# Antibody mutations against a Solirubrobacter cupin domain

Target, a cupin domain from Solirubrobacter: MAALTSPSRSDSVGYGVTLTFETLGADAPLRVRPWDDTLLRVIDGVIALRFDGEERLLSPGGEAIVPAGFHHTMCAVTGEARIVMGYRRAFKGAA

Starting antibody Fv: VH: EVQLVESGGGLVQPGGSLRLSCAASGFSINDYFMHWVRQAPGKGLEWVASIFASDGGTYYADSVKGRFTISADTSKNTAYLQMNSLRAEDTAVYYCARGGLNRNVMTFAYWGQGTLVTVSS VL: DIQMTQSPSSLSASVGDRVTITCRASQSISNYLAWYQQKPGKAPKLLIYSASKLQSGVPSRFSGSRSGTDFTLTISSLQPEDFATYYCQQYYDPPVTFGQGTKVEIK

Predicted structure:
């Protein structure tokens, strides 16, 4: 969660991301953000994150970044899972 | 074989509306970004709108926000561009395109033949 | 918005010539640059993506390169079918923007 700052504020560039909470089920619809990296942290349950030909299992406290443009899926392995998610404008996360 | 076929262009008066269709074959539009790019007669290319049907993400150029709506019907494998409040400057050939992959999703890897929209009194 | 400035606006060349078209971005766009070819009355065709990667089916006489914010499309030996208008496109940041085009004509 180090890259996430505030769920009530949205920034167009630079620092700061809007945090959202999402409950994931077994469905794994394909997702993509064309301009933003997706930053996520698992709060509860276990998820399977798939992108770039790889699958990663993430348990509570696990973190991942999906780069902008990458098609990915996220689903709960344990029935349901809760995550915190934020979007950061791609290639500007170092700034 | 990837194919995109646009339809729905025509002559319309200012303030009017048109709906463009892009029928896709050879792939599922649920798996790719679909784009509309337009070209005014004798002019260059201008991105108009993009959709990723699977997650419902939509993206618009400022010149069309609030007037145009991009949508998709995955059961018909067809993307749409609803154009309202049309202006003379919207006159163009409208192309449908399928995006690239990964970091290249906002490129235009495959194109349809285009459909002409003319907005004139 | 990121502006893409192409040069030249047009050029005349003969079959067999080496042709170079330049596109300059108004800010850093990394390698998020594509090149398109368009013939009159036809849809554009993707030639190059990621600044230098050749799209499937595109002849190897086409190449792309980057130096900072300057991008170059090179046609090593111009063929009759290469007379067209060429556009660069950045896809680093919204909105997606194109250069104004470079028309390559028969001399």

The site lay in the target's loops, around Leu30 to Trp35, Gly69 to His71 and the C-terminal tail. All structures and binding outcomes here were predicted by a model, not measured. Numbering is sequential along each chain, and "the template" means the best design so far.

## 1. Heavy-chain 33, 52 and 55

This variant changed heavy-chain Phe33 to Leu, Phe52 to Leu and Asp55 to Glu. Together they had covered target Leu30 to Val32, Pro34 and His71. The modelled interaction got weaker. Leu52 lost target Leu30 and His71, and Glu55 dropped a hydrogen bond to the target's Val32 backbone; either loss could have been responsible.

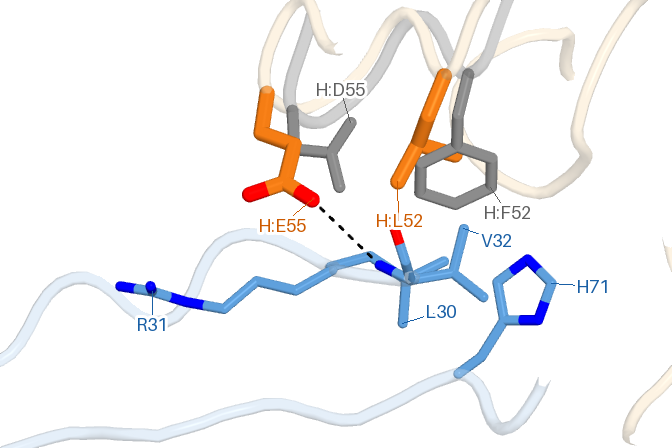
Heavy-chain Phe52 to Leu and Asp55 to Glu (old gray, new orange) beside target Leu30, Arg31, Val32 and His71 (blue). The close-ups each come from a single predicted structure, whose polar contacts are dashed; the description keeps to bonds found in a majority of the models.

## 2. Heavy-chain 31 and 32

Heavy-chain Asp31 to Thr came with Tyr32 to His. Asp31 had a backbone hydrogen bond to target His71, which Tyr32 only grazed. The pair was predicted to be harmless but was not adopted. Thr31 added contact with target Leu30 and kept the bond, which needs no particular side chain.

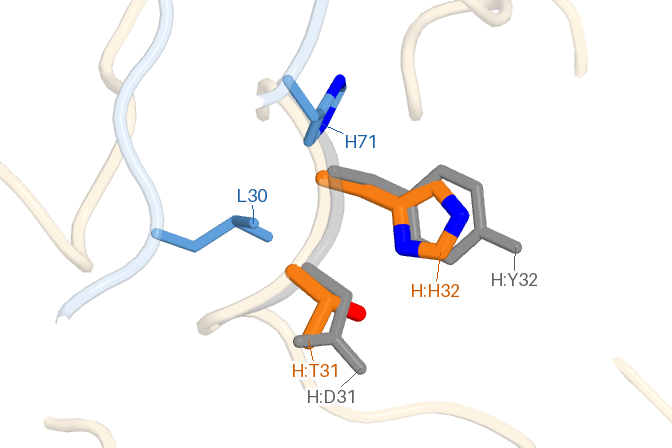
Heavy-chain Asp31 to Thr and Tyr32 to His near target Leu30 and His71.

## 3. Heavy-chain 101 and 102

Heavy-chain Leu101, without a steady contact, went to Tyr, and Asn102, resting on target Phe70, went to Asp. The variant was predicted to bind more tightly and became the template. Tyr101 packed against target His71, while Asp102 hydrogen-bonded to that histidine's backbone and side chain. These gains apparently outweighed any repulsion from target Asp52.

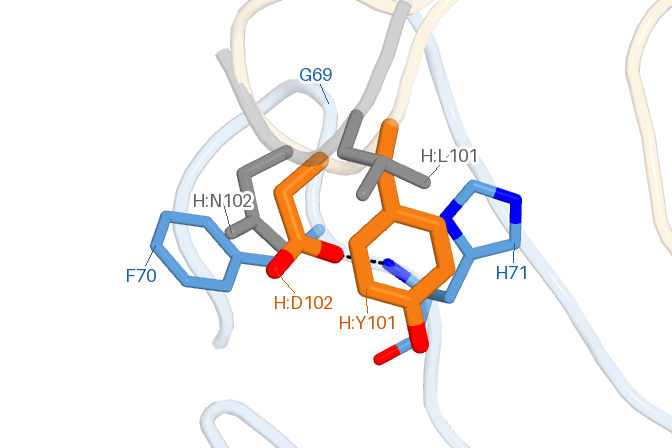
Heavy-chain Leu101 to Tyr and Asn102 to Asp near target Phe70 and His71.

## 4. Heavy-chain 103, light-chain 91

The mutations were heavy-chain Arg103 to Tyr and light-chain Tyr91 to Arg. The former had lain against target Phe70, the latter brushing target Trp35. The result was inferior by the score. Tyr103 still met Phe70 and Arg91 gained a backbone hydrogen bond to Trp35, so the contacts offered no explanation.

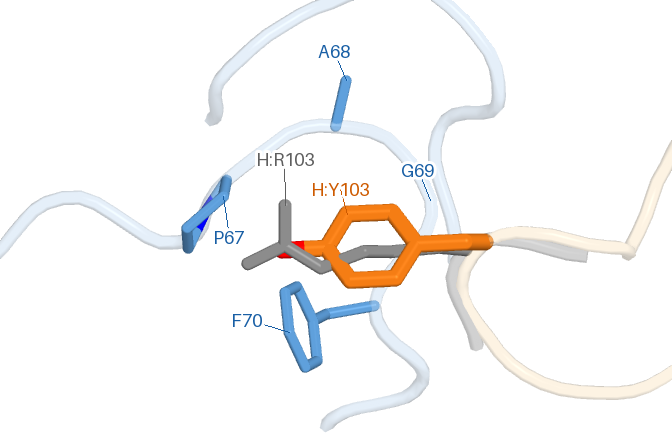
Heavy-chain Arg103 to Tyr beside target Pro67 to Phe70.

## 5. Heavy-chain 54 and 105

Heavy-chain Ser54, hydrogen-bonded to the target's Leu30 backbone, became Arg, and Val105, against target Pro34, became Ile. This was expected to hurt badly, and no reliable complex emerged. Either larger side chain may have crowded the interface.

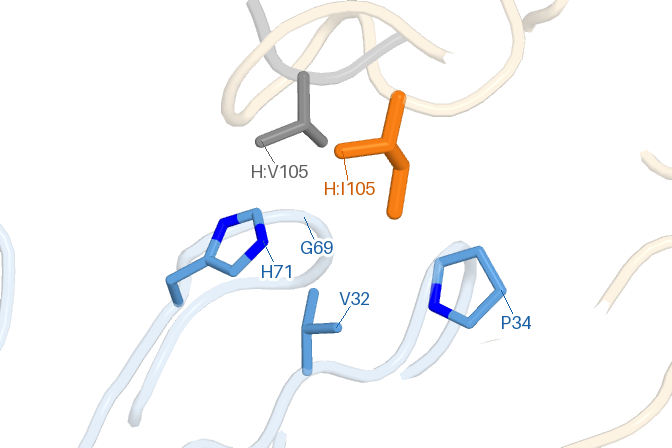
Heavy-chain Val105 to Ile near target Val32, Pro34, Gly69 and His71.

## 6. Heavy-chain 103 and 106

Heavy-chain Arg103 to Trp was paired with Met106 to Val. Arg103 had touched target Phe70, and Met106 target Pro34 and Trp35. Weaker binding was predicted. Trp103 stayed on Phe70, but Val106 lost Pro34, perhaps lacking methionine's reach.

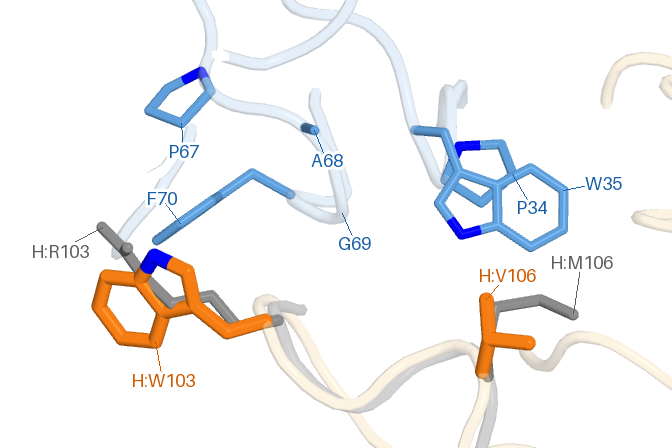
Heavy-chain Arg103 to Trp and Met106 to Val near target Pro34, Trp35 and Phe70.

## 7. Heavy-chain 52, 59 and 105

Heavy-chain Phe52 went to Trp, Tyr59 to Phe and Val105 to Pro. Phe52 had covered target Leu30 to Val32 and His71; the others shared target Pro34. The modelled interaction barely changed, and the template stayed. Trp52 kept its packing and hydrogen-bonded to Leu30's backbone, possibly offsetting contacts lost by heavy-chain Ser54 and Asp55.

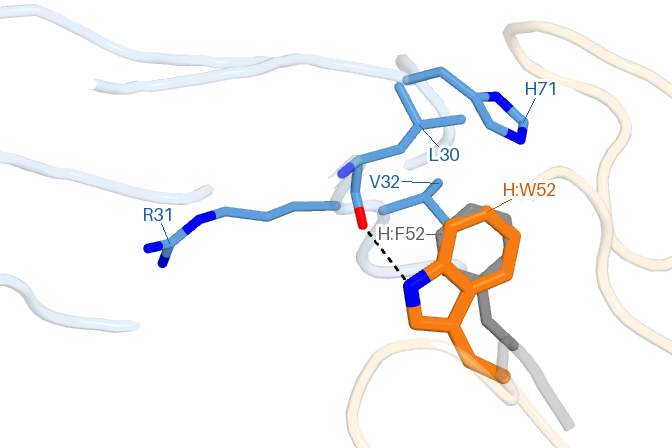
Heavy-chain Phe52 to Trp beside target Leu30, Arg31, Val32 and His71.

## 8. Light-chain 92 and 94

Light-chain Tyr92 and Pro94 both became Arg. Tyr92 had touched target Lys92 and hydrogen-bonded to the target's Phe91 backbone, while Pro94 sat on target Trp35. Superior by the score, this became the template. Arg92 packed on Phe91, and Arg94 on Trp35 and target Arg89. Arginine can stack on aromatic rings, which may have compensated for the like charge of Arg89.

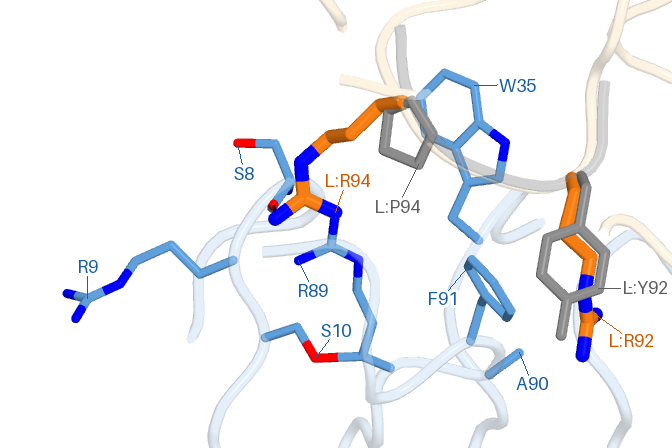
Light-chain Tyr92 to Arg and Pro94 to Arg near target Trp35, Arg89 and Phe91.

## 9. Heavy-chain 101, 102 and 105

This variant took heavy-chain Tyr101 to Phe, Asp102 to Tyr and Val105 to Ile. The first two had held target His71, and Val105 touched target Val32 and Pro34. The combination was predicted to be harmful. Ile105 kept its contacts, but Phe101 disengaged and Tyr102 made none of the hydrogen bonds to His71, the likeliest cost.

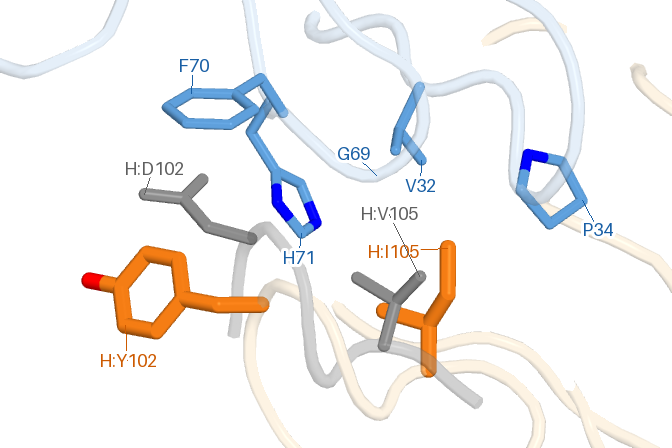
Heavy-chain Asp102 to Tyr and Val105 to Ile near target Val32, Pro34 and His71.

## 10. Heavy-chain 52, light-chain 28

Heavy-chain Phe52, lying across target Leu30 to Val32 and His71, became Arg. Light-chain Ser28, grazing target Phe91, became Tyr. The modelled interaction got far weaker, leaving no trustworthy pose. Placing a positive charge beside target Arg31 was one plausible cause.

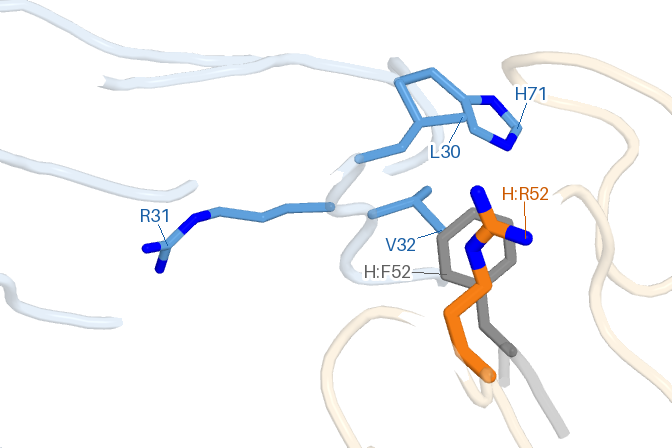
Heavy-chain Phe52 to Arg beside target Leu30, Arg31, Val32 and His71.

## 11. Heavy-chain 52, light-chain 93

Heavy-chain Phe52 to Tyr, on that same patch, accompanied light-chain Asp93 to Gly. Asp93 had formed a salt bridge with target Arg89 and touched target Phe91. The pair was expected to hurt. Tyr52 kept its packing, whereas Gly93 traded both contacts for a backbone hydrogen bond to target Trp35. Glycine may also have loosened the loop.

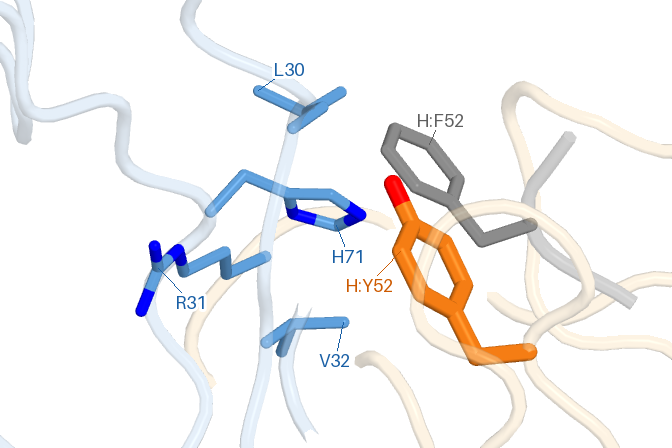
Heavy-chain Phe52 to Tyr beside target Leu30, Arg31, Val32 and His71.

## 12. Heavy-chain 101, light-chain 94

Heavy-chain Tyr101, against target His71, went to Arg, and light-chain Arg94, against target Trp35 and Arg89, reverted to Pro. Predicted binding was about equal, so the template stood. Pro94 kept both contacts, while Arg101 made no steady one and heavy-chain Asp102 lost some. Neither replaced side chain seemed essential.

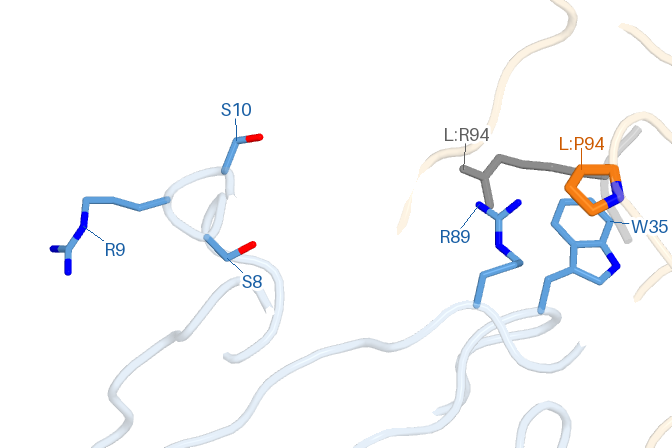
Light-chain Arg94 to Pro near target Trp35 and Arg89.

## 13. Heavy-chain 31 and 33, light-chain 93

Heavy-chain Asp31 went to Val, heavy-chain Phe33 to Tyr and light-chain Asp93 to Tyr. Respectively, they had skimmed target Leu30 and His71, covered target Val32 and Pro34, and engaged target Arg89 and Phe91. The trio was predicted to be helpful and was carried forward. Val31's backbone hydrogen-bonded to His71, and Tyr33 kept its packing while bonding to Val32's backbone, presumably through its hydroxyl. Tyr93 gave up the salt bridge and lay against target Phe91 and Lys92.

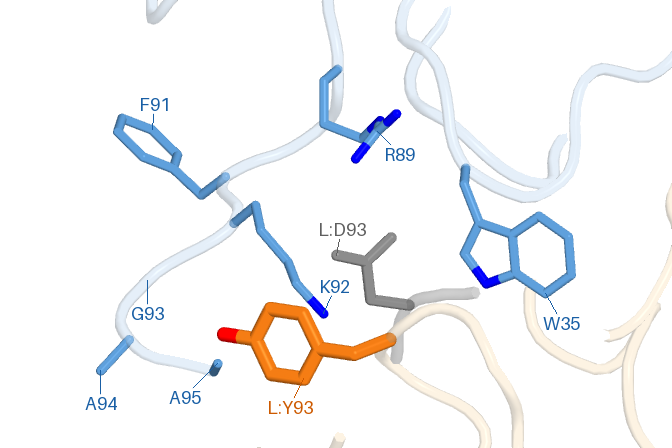
Light-chain Asp93 to Tyr near target Arg89, Phe91 and Lys92.

## 14. Light-chain 93 and 94

Light-chain Tyr93, on target Phe91 and Lys92, returned to Asp, and Arg94, on target Trp35, to Pro. The score was essentially level, and the template remained. Asp93 made only glancing contacts, while Pro94 packed on Trp35 and target Arg89. This suggested that the preceding gain owed more to the heavy-chain mutations.

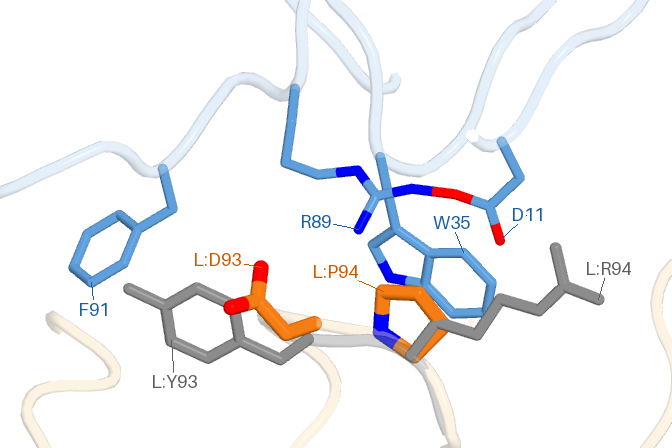
Light-chain Tyr93 to Asp and Arg94 to Pro near target Trp35, Arg89 and Phe91, with the old binder overlaid on the new pose.

## 15. Heavy-chain 52, light-chain 93

Heavy-chain Phe52 became Gln and light-chain Tyr93 became Pro. The rings had covered target Leu30 to Val32 plus His71, and target Phe91 and Lys92, respectively. Much weaker binding was predicted, without a dependable pose. Lost aromatic packing or a proline-distorted loop could have been the cause.

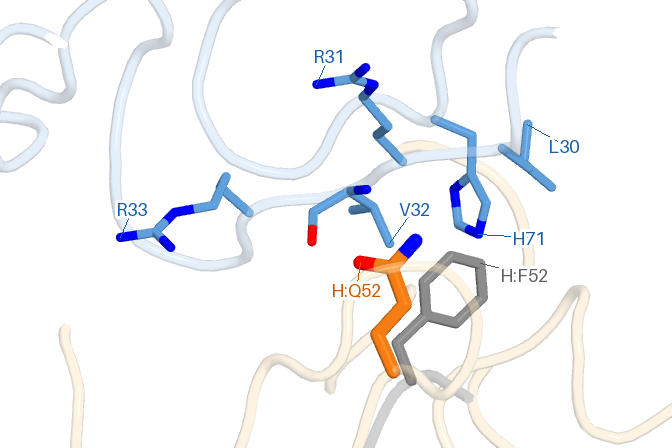
Heavy-chain Phe52 to Gln, overlaid on the template's pose, beside target Leu30 to Arg33 and His71.

## 16. Heavy-chain 103, light-chain 93 and 94

Heavy-chain Arg103 and light-chain Tyr93 each became Trp, and light-chain Arg94 became Ala. They had rested on target Phe70, Phe91 and Lys92, and Trp35. The variant was far inferior by the score, and its placement was uncertain. The tryptophans may have been too bulky, or the alanine too small.

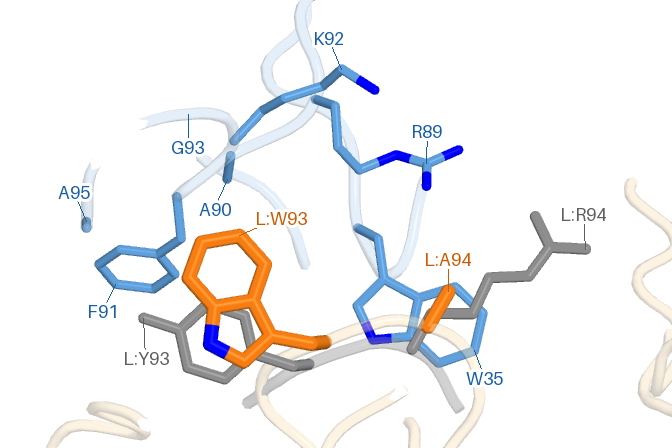
Light-chain Tyr93 to Trp and Arg94 to Ala near target Trp35, Arg89 and Phe91.

## What the predictions favor

Variant 13 was the best overall, far superior to the start by the score and confidently modelled: VH: EVQLVESGGGLVQPGGSLRLSCAASGFSINVYYMHWVRQAPGKGLEWVASIFASDGGTYYADSVKGRFTISADTSKNTAYLQMNSLRAEDTAVYYCARGGYDRNVMTFAYWGQGTLVTVSS VL: DIQMTQSPSSLSASVGDRVTITCRASQSISNYLAWYQQKPGKAPKLLIYSASKLQSGVPSRFSGSRSGTDFTLTISSLQPEDFATYYCQQYRYRPVTFGQGTKVEIK

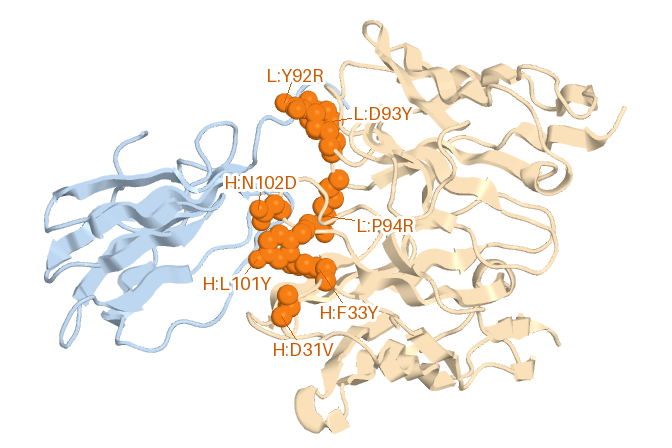
The final complex, target pale blue and binder pale orange, with side chains that differ from the start as orange spheres.

The predictions favored aromatic packing edged with hydrogen bonds, mostly from the heavy chain. Target Leu30 to Val32 suited heavy-chain Phe52, with Trp tolerated, plus short polar Ser54 and Asp55 and the hydroxyl-bearing ring of Tyr33. Target His71 suited hydrogen bonds from heavy-chain Asp102 and the backbone at 31. Target Pro34 and Trp35 took hydrophobic cover from heavy-chain Tyr59, compact Val105 and long Met106. Light-chain 93 and 94 accepted either Tyr and Arg or Asp and Pro.

The predictions argued against non-aromatic residues at heavy-chain 52, aromatics at 102 or 103, Ile at 105, and Gly, Pro or Trp at light-chain 93. Each was tested only alongside other mutations, so individual blame remained an inference.